Scientist: A leucine in a helix stands out among the mostly small residues of this site. The target is a protein activator from Pseudomonadaceae, and the binder is a nanobody, numbered sequentially rather than by an antibody scheme.

Target: MKMSKISVATAALALCMGASSAMAVTITPTNTKFSAKGVSVVKPGLLPAVTCNVEFIGTTNNNNTATITAVNITGGGSCALAGTAGLPWTLTATSTTTGTVSGVKFTVAGVNCSSSPVTVNGAWSNSANTLTLTPNQPVGSCTIQSLSVSPNPAFTVLP

Starting nanobody: QVQLQESGGGLVQAGGSLRLSCAASGSLSSFRISGWYRQAPGKQRELLASISTGGSTLYADSVKDRFTISRDNAKNTVYLQINSLKPEDTAVYYCNSFRFRGNQEKESYWGQGTQVTVSS

Computed backbone of the complex, before any changes:
Amino acid sequence: MKMSKISVATAALALCMGASSAMAVTITPTNTKFSAKGVSVVKPGLLPAVTCNVEFIGTTNNNNTATITAVNITGGGSCALAGTAGLPWTLTATSTTTGTVSGVKFTVAGVNCSSSPVTVNGAWSNSANTLTLTPNQPVGSCTIQSLSVSPNPAFTVLP
Amino acid sequence: QVQLQESGGGLVQAGGSLRLSCAASGSLSSFRISGWYRQAPGKQRELLASISTGGSTLYADSVKDRFTISRDNAKNTVYLQINSLKPEDTAVYYCNSFRFRGNQEKESYWGQGTQVTVSS
């Protein structure tokens, strides 16, 4: 644009502030069943952290969200002490590089980590095909020290 | 109705041992995760040990060398062996069990507690 300096200033206010309203992202492939596998490390209260394999199973929607309908937790040992609640959860791409999972509830070692659903945040990479949660996120009396998953089929988050 | 009943508490001298039992009564058919907690006067209830139906365990660091949780599935009973007792172990000890329906937490049950008093 040879947007005059005047028009750019006015349009920039409306444009940049309206970017969130005009440029919603999409999780692709849409309407597609997926399995996202990875590793979680969760510390239940004052008990030692537990490292487990996780698998999120769900379906992408026709927008910036996906619905997580099952969570499989394996890895032997203390991973038998983990369970989830409040499914389905919602995965939301909030930009091409950020996302959230909302509705999250889980129990580890008899610790009901949250009485209410929580939202957790993460970074997304198209090139790595990986959602990595922000480290050390509190969920009630528990801490998600790390969690990273990669969906199959691979996702691409497009503007 | 499903109820959990603790037993095996009492007065014991420092250095002694007790075996606590948590038996389900009523129509509890199974529970996936059980744990032992304690609460001393003026303190919050703390989780000491947890055990799955399959026998996997996790312990708080403060007790892992002295306490052992175990489970007898045939008797539907969870035990806590508490050894080398110290006066600071004096508390009411509670058991707790979780029942899941499928992959979702459904029900949590608590016992009434059993008193452990450790004299110096």

How do they meet?

Colleague: The structures and outcomes here are all computed, not measured. That leucine, target L81, lies against binder I33. The binder's CDR2 covers target L47, P48, G77, A80 and A109, while its CDR3 reaches target G83, T107 and G110. Each step changes the incumbent, the best nanobody so far.

Scientist: What does G54D do in CDR2?

Colleague: It ranks worse. The glycine has no lasting contact, and the aspartate only grazes target A80. It may be costly to place a charge there without a partner, or to lose glycine's backbone freedom.

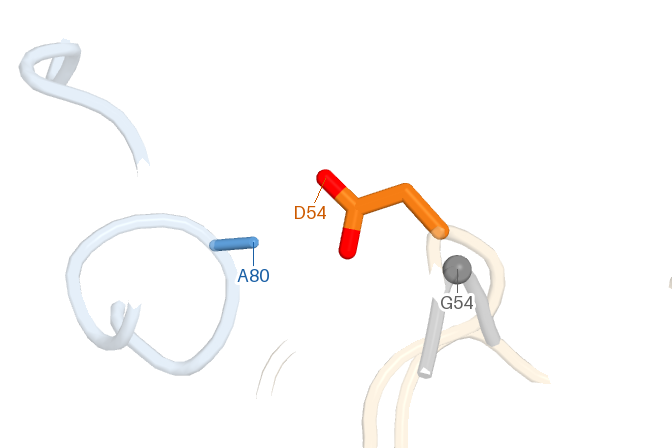
G54D beside target A80, with the old side chain gray, the new one orange and target residues blue. These views use one predicted model apiece and draw its polar contacts as dashes; the text goes by what most predictions agree on, which may be fewer bonds.

Scientist: And L58F, also in CDR2?

Colleague: It ranks far worse. Leucine rests against target L47 and P48, whereas phenylalanine leaves the complex without a reliable placement. The rigid ring probably fits that patch poorly.

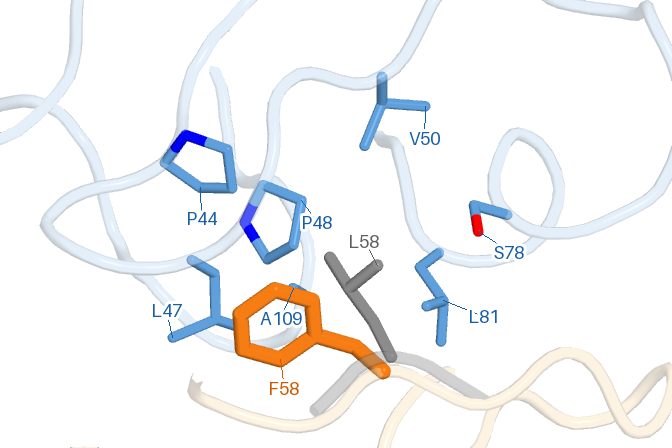
L58F overlaid on the earlier pose, near target L47, P48 and V50.

Scientist: What about N103G in CDR3?

Colleague: The ranking hardly moves, so the incumbent stays. Asparagine only brushes target V71, N72 and T84, and glycine makes a main-chain hydrogen bond with target G86. The asparagine side chain seems to contribute little in this design.

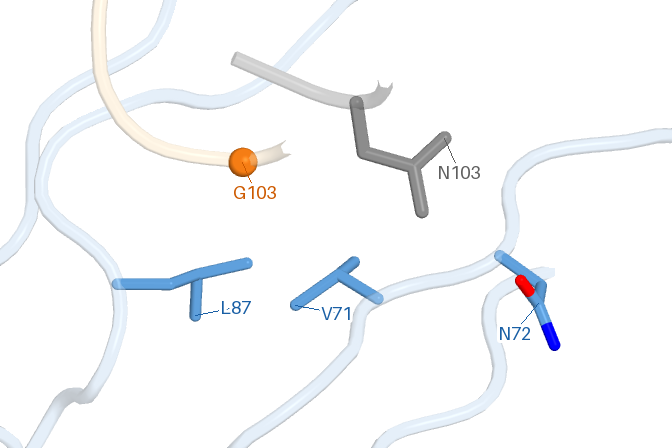
N103G with target V71, N72 and L87.

Scientist: How does F98I fare, in the same loop?

Colleague: It is predicted to bind better and becomes the incumbent. Phenylalanine lies against target T107 and G110; isoleucine keeps just G110. A compact hydrophobic group may sit more easily there, though the contacts alone don't explain the gain.

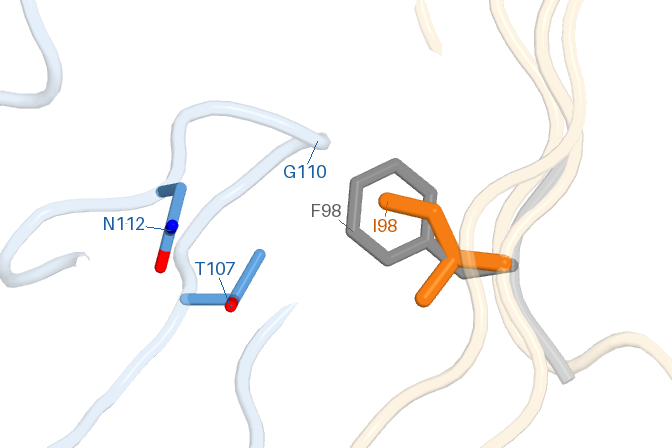
F98I with target T107, G110 and N112.

Scientist: What happens with I33M/L58F/N103D, spanning all three CDRs?

Colleague: Computed binding drops sharply, and no dependable pose emerges. In the incumbent, I33 meets target L81, L58 meets target L47 and P48, and N103 now hydrogen-bonds to the backbone of target T69, G86 and L87. L58F was very damaging alone and could account for this, so the other changes can't be judged.

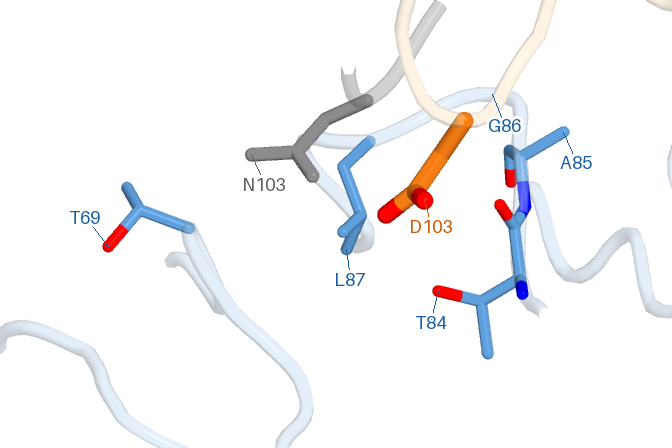
N103D overlaid on the earlier pose, near target T69, G86 and L87.

Scientist: And S50P/S56L in CDR2, joined by K106Q in CDR3?

Colleague: The modelled interface deteriorates badly. Proline keeps contact with target L81 and A109 and adds target L47, but loses serine's hydrogen bond to the A109 backbone. L56 still touches target G77 but likewise loses a hydrogen bond. Q106 bonds to target T107, replacing lysine's packing against T107 and N112. Binder I33 and L47 gain target G110, while binder S52 leaves target A80. The missing hydroxyls are plausible causes, but no change is isolated.

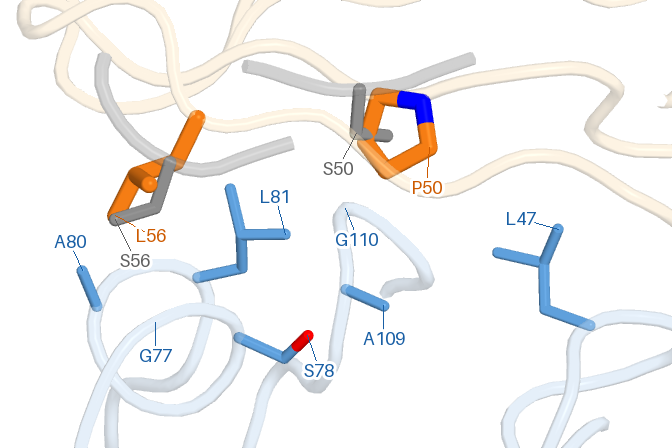
S50P and S56L with target L47, G77, L81 and A109.

Scientist: What does S52T do in CDR2?

Colleague: It ranks far worse. Serine sits against target A80, and with threonine the binding pose becomes uncertain. The hydroxyl is still there, which suggests that the added methyl branch lacks room.

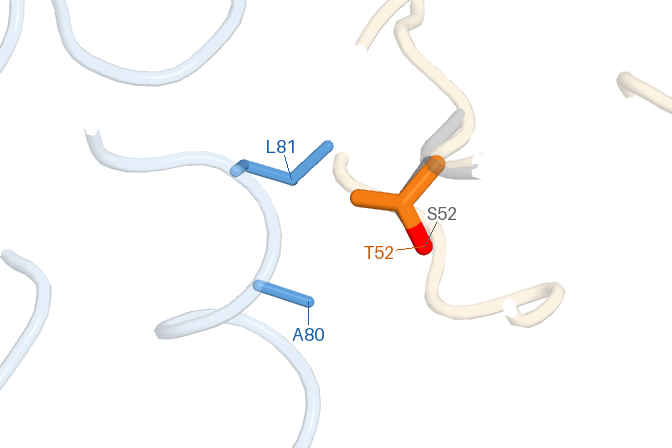
S52T overlaid on the earlier pose, beside target A80 and L81.

Scientist: How about I33F in CDR1?

Colleague: Computed binding goes down. The ring keeps target L81 and extends to A82 and T107, and binder S52 also reaches L81. However, binder E105 loses its salt bridge with target K105. The bulk may nudge neighbouring loops, so touching more surface need not mean fitting better.

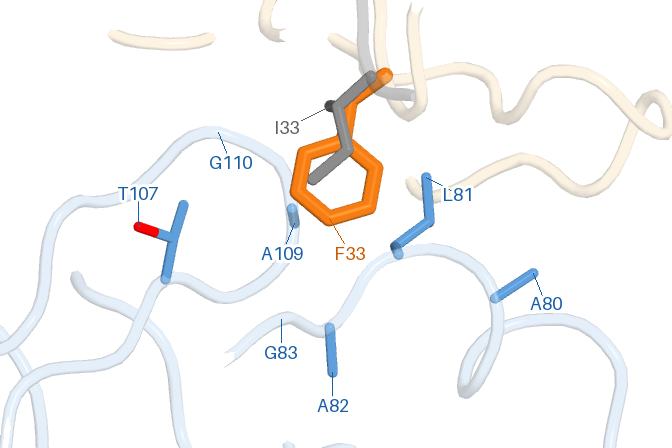
I33F with target L81, A82 and T107.

Scientist: What comes of N103Q?

Colleague: The modelled interface improves, and this becomes the incumbent. Glutamine retains the main-chain bonds with target G86 and L87, trades the bond to target T69 for one to the V71 backbone, and nestles against A70, V71 and L87. Its extra methylene plausibly gives the amide a more useful reach. Binder K106 switches from packing to hydrogen bonding with target N112, while binder Q104 loses its bond to target L87 and binder E105 its salt bridge.

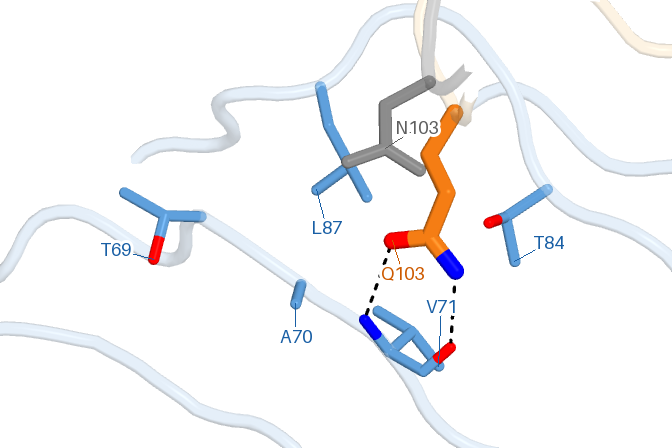
N103Q with target T69, A70, V71 and L87.

Scientist: What does G54D do on this incumbent?

Colleague: It ranks far worse. The glycine still has no steady partner, yet with aspartate the nanobody can't be placed with confidence. A residue can apparently matter without touching the target, perhaps by letting its loop turn.

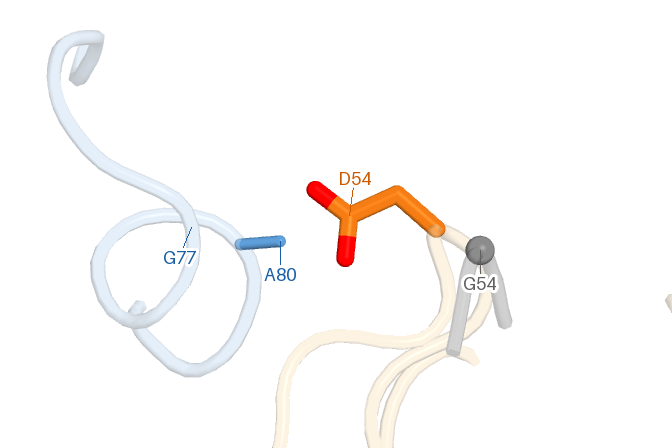
G54D overlaid on the earlier pose, near target G77 and A80.

Scientist: And L58Y?

Colleague: It is predicted to bind much worse. Leucine's fit against target L47 and P48 gives way to an unreliable pose. Tyrosine and phenylalanine behave alike, pointing to the ring rather than the hydroxyl.

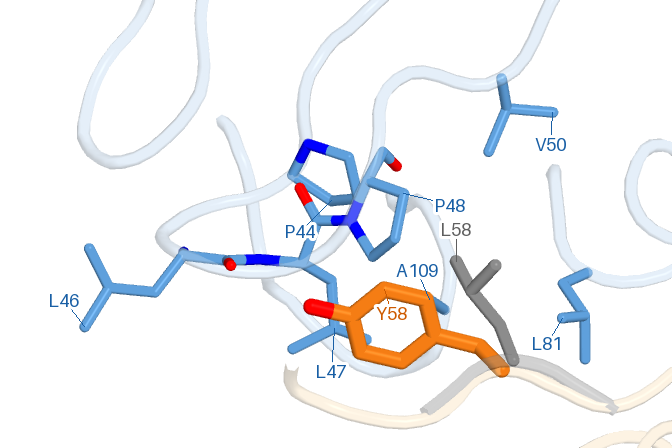
L58Y overlaid on the earlier pose, near target L47, P48 and V50.

Scientist: What about the charge reversal K106E in CDR3?

Colleague: Computed binding is essentially unchanged, and lysine stays. Both side chains touch target A85 and hydrogen-bond to N112, and glutamate adds a bond to target T107. These partners are neutral, which may be why either charge serves.

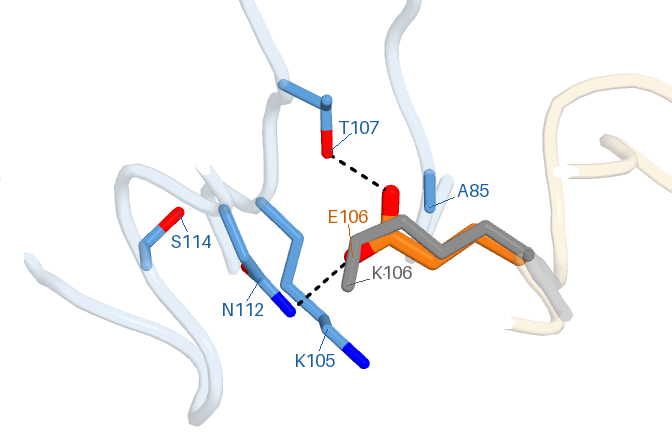
K106E with target A85, T107 and N112.

Scientist: How does S50G fare?

Colleague: It ranks far worse, with no trustworthy pose. Serine fits against target L81 and A109 and hydrogen-bonds to the A109 backbone, and glycine has no side chain for either job. Together with the proline variant, this suggests that the small hydroxyl side chain anchors CDR2.

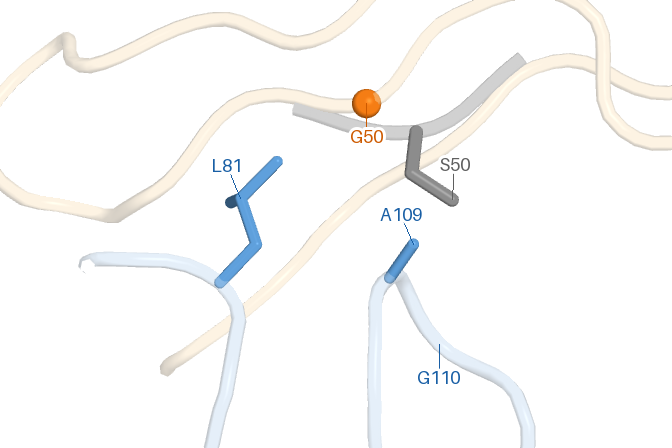
S50G overlaid on the earlier pose, beside target L81, A109 and G110.

Scientist: What happens with I33V/S56A/E105P, one change in each CDR?

Colleague: Computed binding goes up, and all three join the incumbent. V33 keeps target L81 and adds A109. A56 stays against target G77 without serine's hydrogen bond, so that bond is dispensable here. P105 settles onto target G83, whereas glutamate only skimmed A85.

The pose also shifts. Binder T57 gains a backbone hydrogen bond to target S78, L58 reaches target V50, and Q103 bonds to the backbone of target I73. Binder R32 loses its bond to target A82, and F100 draws away from target G83 and T84. Smaller side chains and a stiffer CDR3 may let the surfaces seat differently, but the credit belongs to the set.

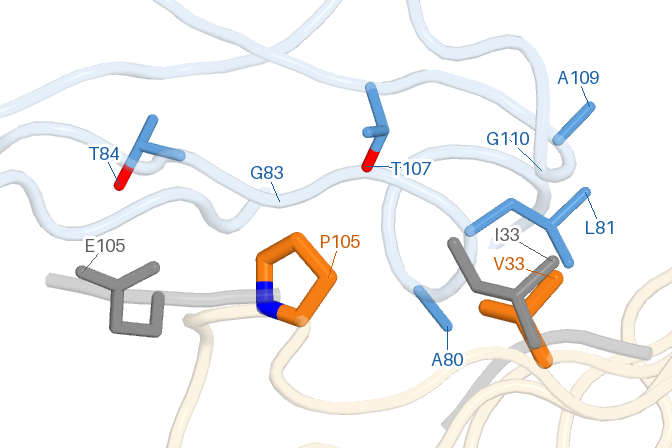
I33V and E105P with target L81, G83 and A109.

Scientist: And I51V in CDR2?

Colleague: It ranks about the same and isn't carried forward. Either residue makes only glancing contact with target L81. Binder R32 regains its bond to the target A82 backbone, with no evident benefit.

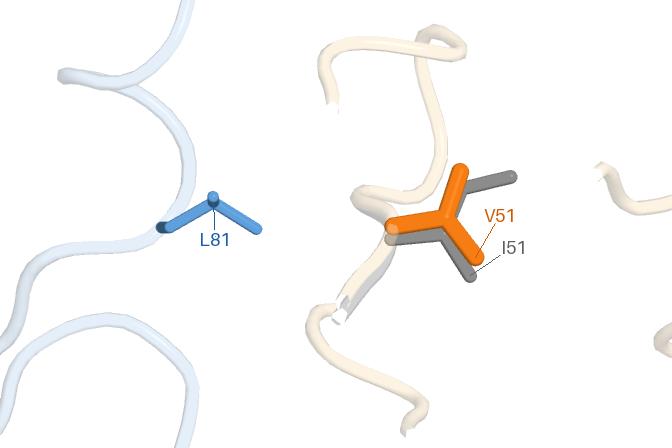
I51V beside target L81.

Scientist: What about L58D/Y59E in CDR2, together with F100H in CDR3?

Colleague: The modelled interface deteriorates severely, leaving no credible pose. In the incumbent, L58 covers target L47, P48 and V50. Binder Y59 just brushes target L47 and P48, as F100 does target A82, G83 and T107. Adjacent negative charges at a hydrophobic patch are the likeliest cause, though the changes aren't separated.

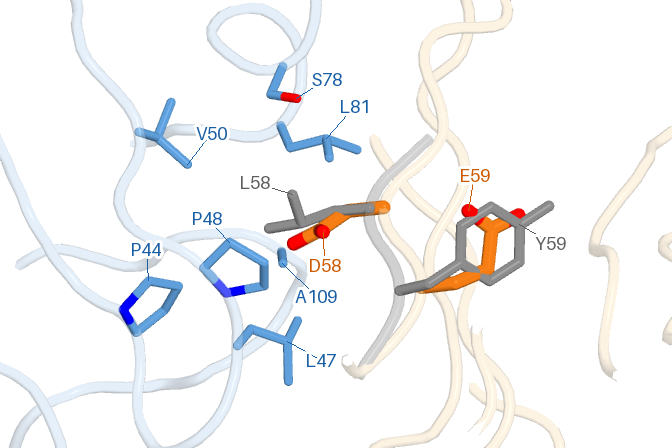
L58D and Y59E overlaid on the earlier pose, near target L47, P48 and V50.

Scientist: Which design comes out best overall?

Colleague: The one carrying I33V/S56A/F98I/N103Q/E105P. It ranks far better than the start, and its interface is predicted with confidence.

Final nanobody: QVQLQESGGGLVQAGGSLRLSCAASGSLSSFRVSGWYRQAPGKQRELLASISTGGATLYADSVKDRFTISRDNAKNTVYLQINSLKPEDTAVYYCNSIRFRGQQPKESYWGQGTQVTVSS

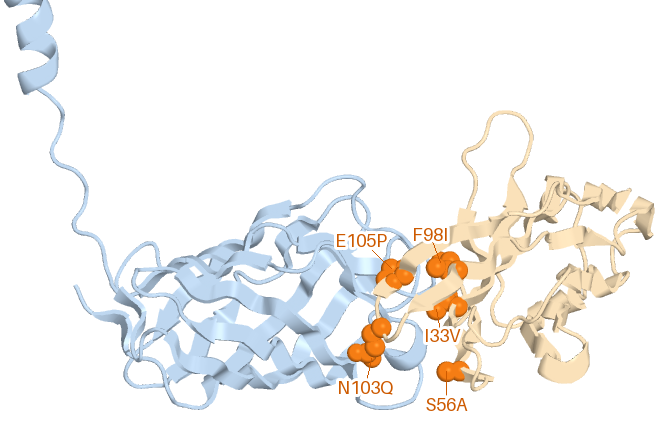
The final complex, with the target pale blue, the binder pale orange and side chains that differ from the start as orange spheres.

Scientist: So what does this target want from a binder?

Colleague: The predictions favor compact, nonaromatic side chains against its hydrophobic surface. That means binder V33 on target L81 and A109, binder I98 on target G110, and binder L58 on target L47, P48 and V50, with the binder's framework L47 alongside.

In CDR2 they favor small residues: S50 bonding to the target A109 backbone, S52 against target A80, and glycine at 54. In CDR3 they favor glutamine at 103, whose amide can reach the target's backbone, at I73 in the final pose. Binder A56 on target G77 and P105 on target G83 are supported only in combination with V33. Binder positions 51 and 106 tolerate the swaps tried.

The predictions argue against aromatic rings at binder positions 33 and 58, branching at 52, aspartate at 54, losing the serine at 50 and, less certainly, acidic residues at 58 and 59.